A phenylalanine on a loop of the target, a phage tail protein, was the most distinctive residue of this site, with several side chains of the starting antibody Fv gathered around it. The site also took in a methionine-bearing loop and helices carrying acidic residues.

Target sequence: MTNYTTIAGDMWDGIAYKTLGDETYTDKIIKANPEFRRLFVFPAGIVLNIPDPEPRVAGGLPPWKRGQG

Starting Fv: VH: EVQLVQSGAEVKKPGSSVKVSCKASGGSFSYSYISWVRQAPGQGLEWMGVILPRYDIADYAQKFQGRVTITADESTSTAYMELSSLRSEDTAVYYCARISFLSSSLSSIYWGQGTLVTVSS VL: NFMLTQPHSVSESPGKTVTISCTRSSGNSELYFVQWYQQRPGSAPTTVIYRNKPESSGVPDRFSGSIDSSSNSASLTISGLKTEDEADYYCQSFDLSKQRFVFGGGTKLTVL

The predicted pose of the binder on its target:
Amino acid sequence: MTNYTTIAGDMWDGIAYKTLGDETYTDKIIKANPEFRRLFVFPAGIVLNIPDPEPRVAGGLPPWKRGQG
Amino acid sequence: EVQLVQSGAEVKKPGSSVKVSCKASGGSFSYSYISWVRQAPGQGLEWMGVILPRYDIADYAQKFQGRVTITADESTSTAYMELSSLRSEDTAVYYCARISFLSSSLSSIYWGQGTLVTVSS
Amino acid sequence: NFMLTQPHSVSESPGKTVTISCTRSSGNSELYFVQWYQQRPGSAPTTVIYRNKPESSGVPDRFSGSIDSSSNSASLTISGLKTEDEADYYCQSFDLSKQRFVFGGGTKLTVL
């Protein structure tokens, strides 16, 4: 787990992309920071806990690209 | 190619409701923000509300609180805006806009084509 | 409350440079990250500036955005003005304290 300090104008999908490489990680970041779940646009200076990324499964594809589309 | 396609124009009577759809293609619908903005004839753009589809968390401009409901259906990549208790002042073009922080090959804000809603007796 | 004020209209000749201002009215709230939308008559808006930077796709390099924190204002600058730039332009930002999207009133650009 690492920390990310927001900049003014940050949004959930952008934070997930910047910190974990993919906007679908928003789920994990909100779960780790439930007190901020109702914010849509962040002020500067919010410290978020960023969970460690899940290891990719064999086959090399990100989770959202597998199975039913 | 991110695209937002809205439902067709509607003519409504005062006191009724309208529900406008906005179907997204391309990109990650569920994790994008979908905003609804309207424009009365000859007027500027007016924000109505926003939703983050994955979490079904919506927020509304105070002016529309109680009359507007914004929802999303992840399975069809479609957002909806329903405005109730219509008055003639609600005659406007209604736009959806997808607000997303994604790759540089995509504009981060894409607009639907607009849906004219006319409220007249 | 957080309001964005734009001039009602601006005009300039082809080939020249025009600047459209967007000023936060009153208060001590910050103005940060401003979007600019272009709207031609009968058409939906399109984004020309996202978060103070031009869109990378389909937007000419002559469009630029800036913020001046000392005056709580943002500017859209269009250089090498062309007749096709004639449109309404809206700025937009976000009121962090109320979590609300806020639009400016719009500016009609005329290219004479």

Nothing was tested at the bench: the structures and all effects on binding are computed predictions. Antibody residues carry H: or L: for the heavy or light chain and are numbered sequentially along each; target residues, such as that phenylalanine, Phe40, have no prefix. Each round mutated the best design so far, the working design.

## Round 1: CDR-H2 and CDR-L3

With H:V50F and L:Q99W, the Fv was predicted to bind far worse. H:Val50 had rested against Phe40, while L:Gln99 touched Leu39 and hydrogen-bonded to the backbone of Phe40 and Val41. The mutant could not be placed reliably, so crowding of this loop by the larger rings is only a guess.

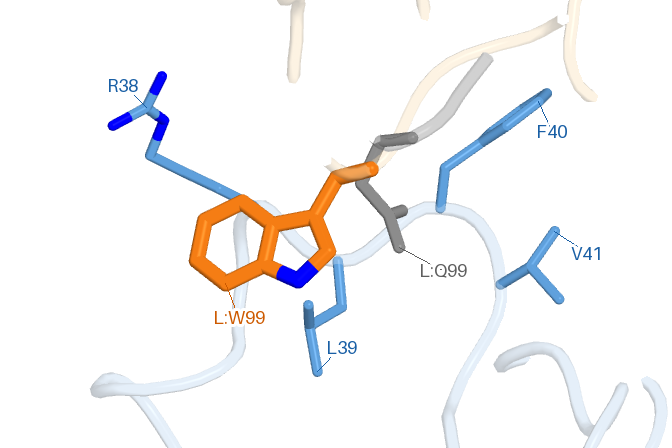
L:Q99W beside Arg38, Leu39, Phe40 and Val41, with the old side chain gray, the new one orange and target residues blue. Each close-up shows one of several predicted models, with close polar atoms joined by dashes; the description keeps to bonds found in a majority of the models.

## Round 2: CDR-H1 and CDR-L3

Pairing H:S32T with L:Q99D made predicted binding worse. H:Thr32 grazed Asp13, where serine had made no stable contact. L:Asp99 kept the backbone hydrogen bonds but lay against Phe40 and Val41 instead of Leu39. A charge may be costly among these greasy residues, though neither mutation was isolated.

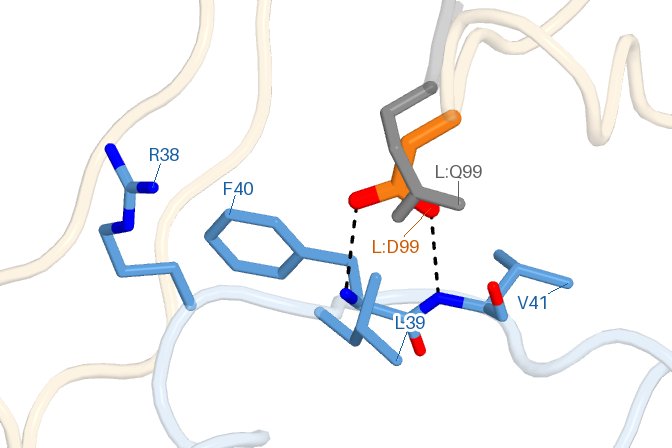
L:Q99D beside Arg38, Leu39, Phe40 and Val41.

## Round 3: CDR-H3 and CDR-L1

H:S100D with L:Y32R was predicted to bind much worse. H:Ser100 had hydrogen-bonded to Asp13, and L:Tyr32 had leaned on Ala8. A carboxylate facing Asp13 could be repelled, but no trustworthy complex emerged to support that reading.

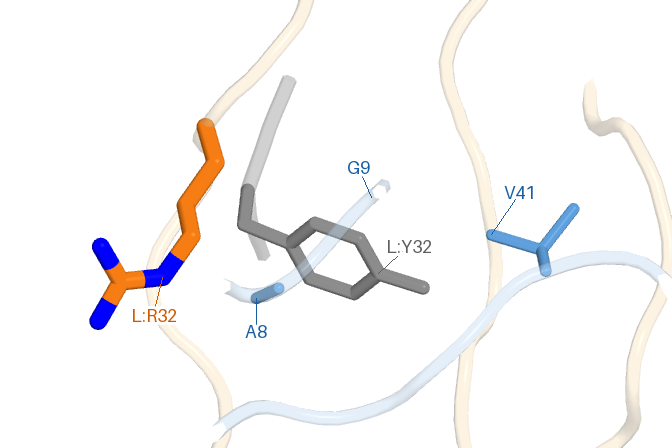
L:Y32R with Ala8, Gly9 and Val41.

## Round 4: CDR-L2 and CDR-L3

L:R51H and L:Q99Y together gave far worse predicted binding. Both original residues had hydrogen-bonded to target backbone, L:Arg51 at Gly9 and L:Gln99 at Phe40 and Val41. Rings may not reproduce the reach of those flexible side chains, although the mutant's position was too uncertain to tell.

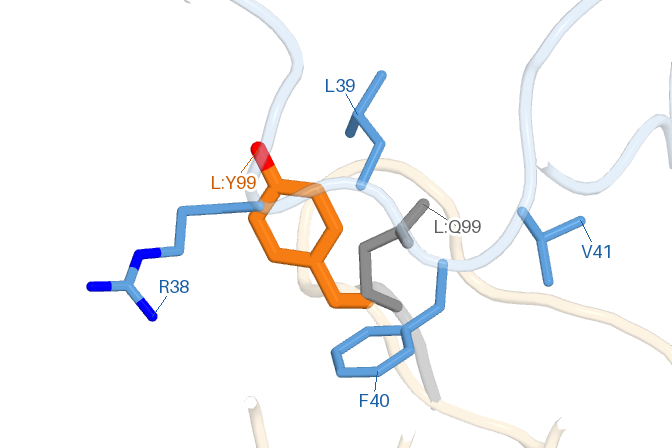
L:Q99Y beside Arg38, Leu39, Phe40 and Val41.

## Round 5: CDR-H1

The single mutant H:Y31H was predicted to bind worse. H:Tyr31 had stretched across Glu23, Thr24 and Thr26 and hydrogen-bonded to Asp27. Histidine kept only Thr24, suggesting that it was too short to span this helical surface.

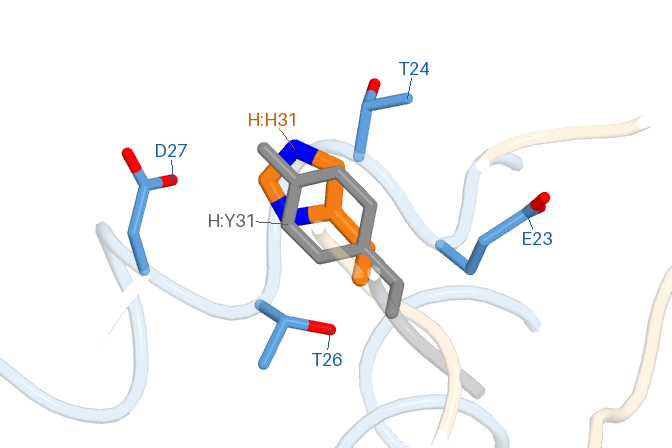
H:Y31H with Glu23, Thr24, Thr26 and Asp27.

## Round 6: CDR-H3

After H:F101L, modelled binding was worse. The backbone hydrogen bond to Asp13 survived, as did contact with Gly14, but leucine touched Met11 where phenylalanine had reached Lys18. A flat ring perhaps covers the helix better where glycine leaves it exposed.

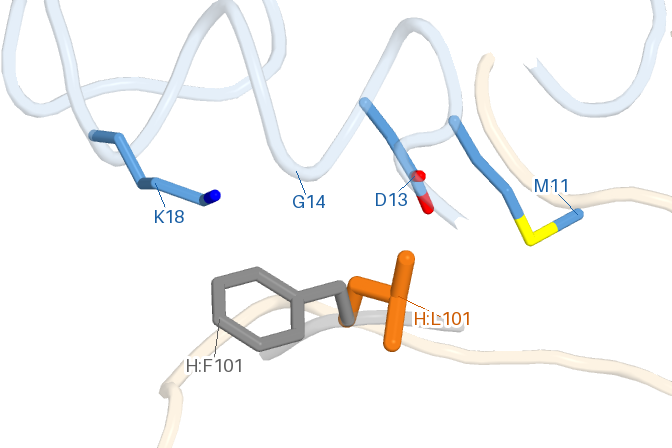
H:F101L with Met11, Asp13, Gly14 and Lys18.

## Round 7: CDR-H1

H:Y31D yielded a design predicted to bind worse. Tyrosine's packing and hydrogen bond gave way to a negative charge near Asp27, probably a repulsive arrangement. H:Tyr55 also stopped packing against Asp27, and H:Leu102 against Glu23.

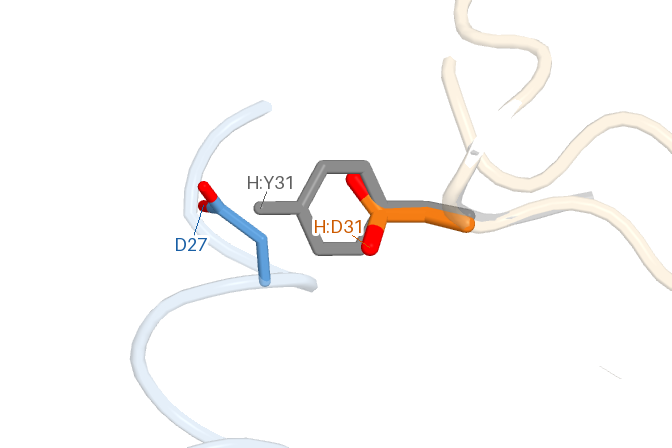
H:Y31D near Asp27, with the old binder superposed on the new pose.

## Round 8: CDR-H1

With H:Y33R, the prediction was for worse binding. Arginine still met Met11 and Phe40, but exchanged tyrosine's hydrogen bonds to the Trp12 and Phe40 backbone for a salt bridge to Asp13. Meanwhile H:Phe101 lost its backbone bond to Asp13, and H:Tyr31 and H:Leu102 left Glu23. The ion pair apparently did not repay that disturbance.

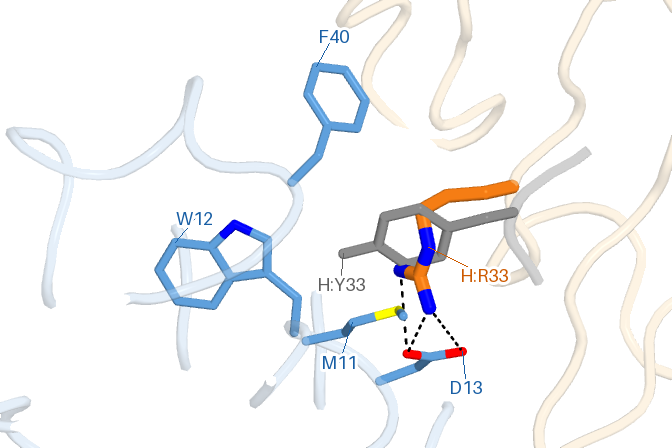
H:Y33R among Met11, Trp12, Asp13 and Phe40.

## Round 9: CDR-H3 and CDR-L3

The combination of H:L102R and L:Q99T was predicted to bind worse. Leucine had lain against Glu23; arginine merely brushed it and Tyr17, forming no salt bridge. L:Thr99 retained Leu39 but lost the backbone hydrogen bonds, plausibly for lack of reach. Either change could be responsible.

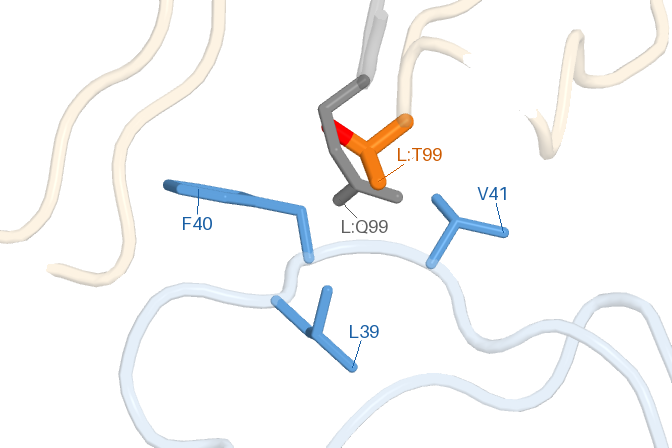
L:Q99T beside Leu39, Phe40 and Val41.

## Round 10: CDR-H1

H:S32E worsened predicted binding. Serine had had no lasting partner, and glutamate only skimmed Asp13. H:Tyr33 gained contact with Asp13, but H:Tyr31 lost Thr26 and H:Phe101 its backbone hydrogen bond, so the added bulk or charge may have unsettled the neighbours.

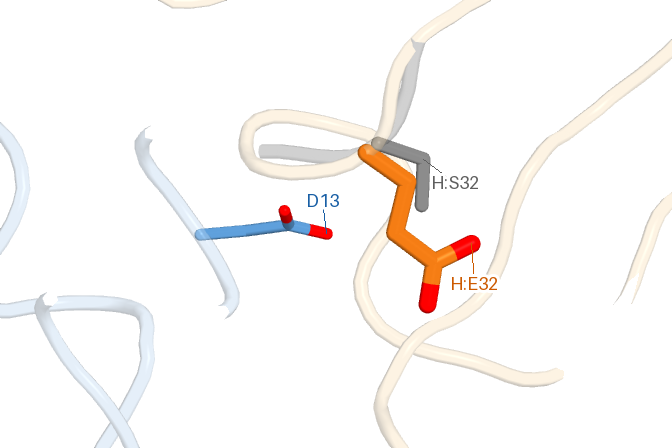
H:S32E near Asp13.

## Round 11: CDR-H1

The H:Y31N variant was predicted to bind worse. Asparagine made only glancing contact with Asp13, Glu23, Thr24 and Thr26, and lacked tyrosine's bond to Asp27. Since it is neutral, the likeliest common fault of the replacements here was loss of the long aromatic side chain.

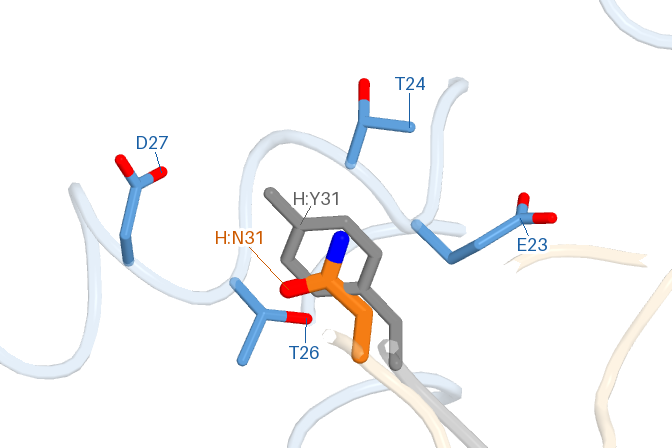
H:Y31N with Glu23, Thr24, Thr26 and Asp27.

## Round 12: CDR-H1 and CDR-H2

Combining H:Y33R with H:Y55W led to worse computed binding. H:Arg33 kept only the packing against Phe40, and H:Phe101 again lost its bond to Asp13. H:Trp55 covered Thr26, Asp27 and Ile30 as tyrosine had and still hydrogen-bonded to Asp27, though no longer to its backbone. Arginine had been unfavorable alone, leaving tryptophan's effect unclear.

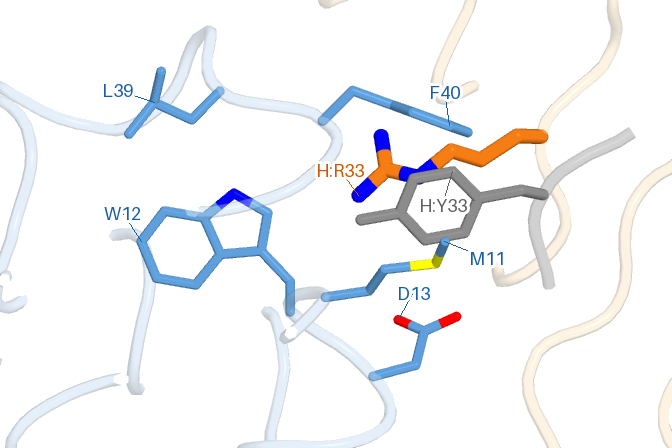
H:Y33R among Met11, Trp12, Asp13, Leu39 and Phe40.

## Round 13: CDR-H1

With H:Y33V, the Fv was predicted to bind better, and it replaced the starting sequence as the working design. Valine gave up tyrosine's hydrogen bonds to the target backbone but stayed against Met11 and Phe40. New contacts joined H:Leu52 to Phe40, H:Ile57 to Arg38 and H:Phe101 to Asp10. A compact hydrophobic residue, unlike tyrosine or arginine, may have let CDR-H2 settle closer to the Phe40 loop.

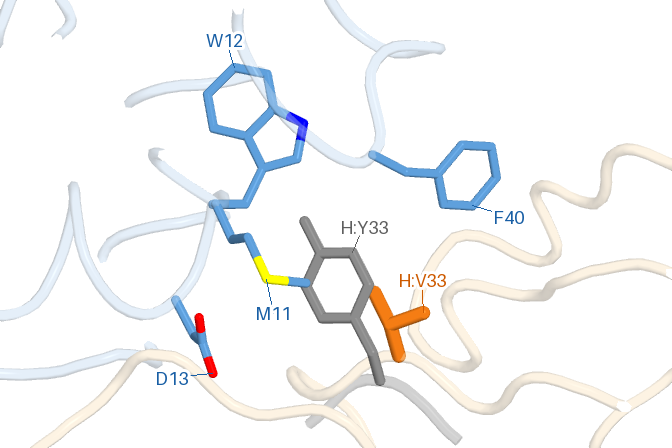
H:Y33V among Met11, Trp12, Asp13 and Phe40.

## Round 14: CDR-H2 and CDR-L1

Adding H:Y55F and L:F33L made predicted binding better, and both were carried forward. H:Phe55 still covered Thr26, Asp27 and Ile30, without tyrosine's hydrogen bonds to Asp27, while L:Leu33 preserved the contacts with Ala8 and Gly9. These contacts do not explain the gain, and neither mutation can be credited alone.

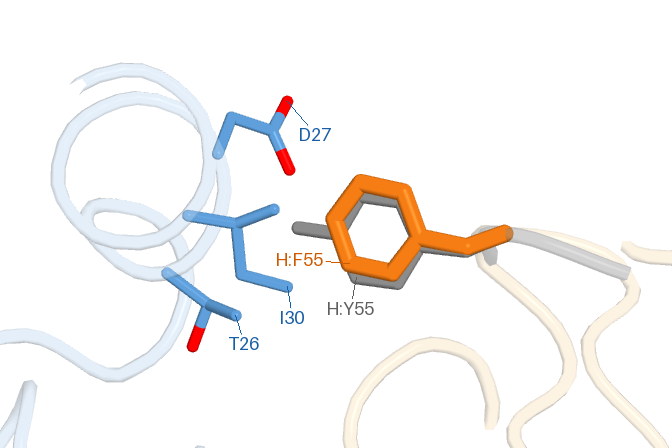
H:Y55F against Thr26, Asp27 and Ile30.

## Round 15: CDR-H1 and CDR-H2

H:V33Y with H:A58T was predicted to bind far worse than the working design. Tyrosine recovered its bonds to the Trp12 and Phe40 backbone and touched Asp13. However, H:Thr58 lost alanine's backbone hydrogen bond to Arg38, H:Leu52 left Phe40, and H:Ile57 left Arg37 and Arg38. This fits the idea that tyrosine holds CDR-H2 away, although threonine could share the blame.

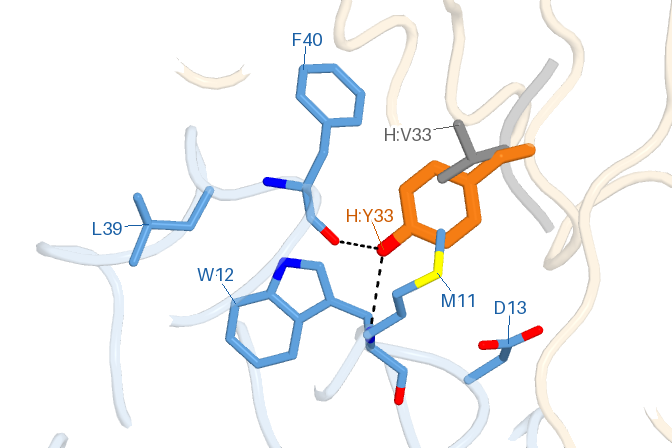
H:V33Y among Met11, Trp12, Asp13, Leu39 and Phe40.

## Round 16: CDR-H1 and CDR-H2

For H:S28Y plus H:I57F, predicted binding was worse. H:Tyr28 added Thr24 to serine's contact with Glu23. H:Phe57 kept Arg38 and Phe40 but lost Arg37, and H:Leu102 slipped off Tyr17. The extra bulk may have shifted the fit, though the two effects cannot be separated.

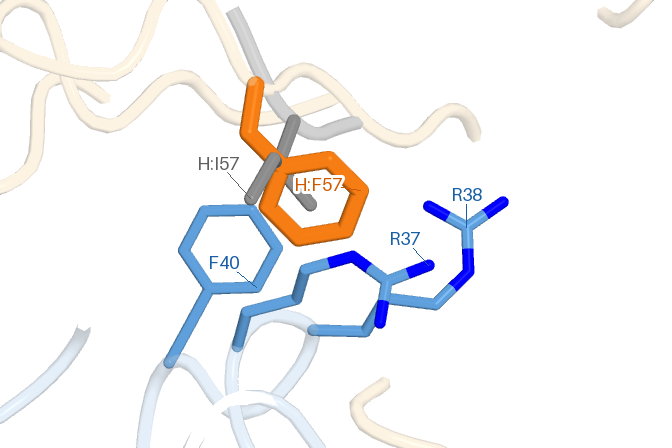
H:I57F beside Arg37, Arg38 and Phe40.

## The resulting design

The best design overall came from round 14 and carried H:Y33V, H:Y55F and L:F33L. It was predicted to bind far better than the start, with moderate confidence in the modelled interface.

Final Fv: VH: EVQLVQSGAEVKKPGSSVKVSCKASGGSFSYSVISWVRQAPGQGLEWMGVILPRFDIADYAQKFQGRVTITADESTSTAYMELSSLRSEDTAVYYCARISFLSSSLSSIYWGQGTLVTVSS VL: NFMLTQPHSVSESPGKTVTISCTRSSGNSELYLVQWYQQRPGSAPTTVIYRNKPESSGVPDRFSGSIDSSSNSASLTISGLKTEDEADYYCQSFDLSKQRFVFGGGTKLTVL

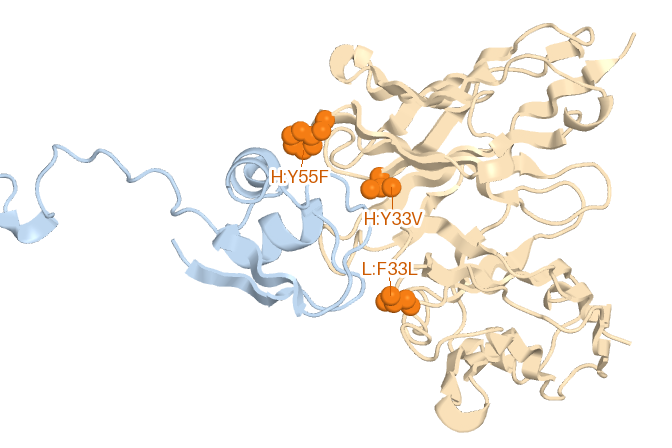
The whole final complex, with the target pale blue, the binder pale orange and side chains that differ from the start as orange spheres.

## What the predictions favored

The predictions favored a close, largely hydrophobic fit around Phe40 and Met11, with a small nonpolar residue, H:Val33, touching both and H:Val50, H:Leu52 and H:Ile57 surrounding Phe40. Aromatic side chains suited the helical surface at Thr26 and Asp27: H:Tyr31 outperformed every replacement tried, and H:Phe55 was preferred when paired with L:Leu33. H:Phe101 likewise fared better than leucine.

The polar anchors retained were L:Gln99 and L:Arg51 on target backbone, the H:Ala58 backbone on Arg38, H:Ser100 and the H:Phe101 backbone on Asp13, and the salt bridge from H:Arg54 to Asp27, though their separate contributions were not established.

The predictions argued against new charges near Asp13, an acid facing Asp27 and, on the evidence of paired mutations, larger rings around the Phe40 loop. Against this target, close packing appeared to matter more than keeping every hydrogen bond.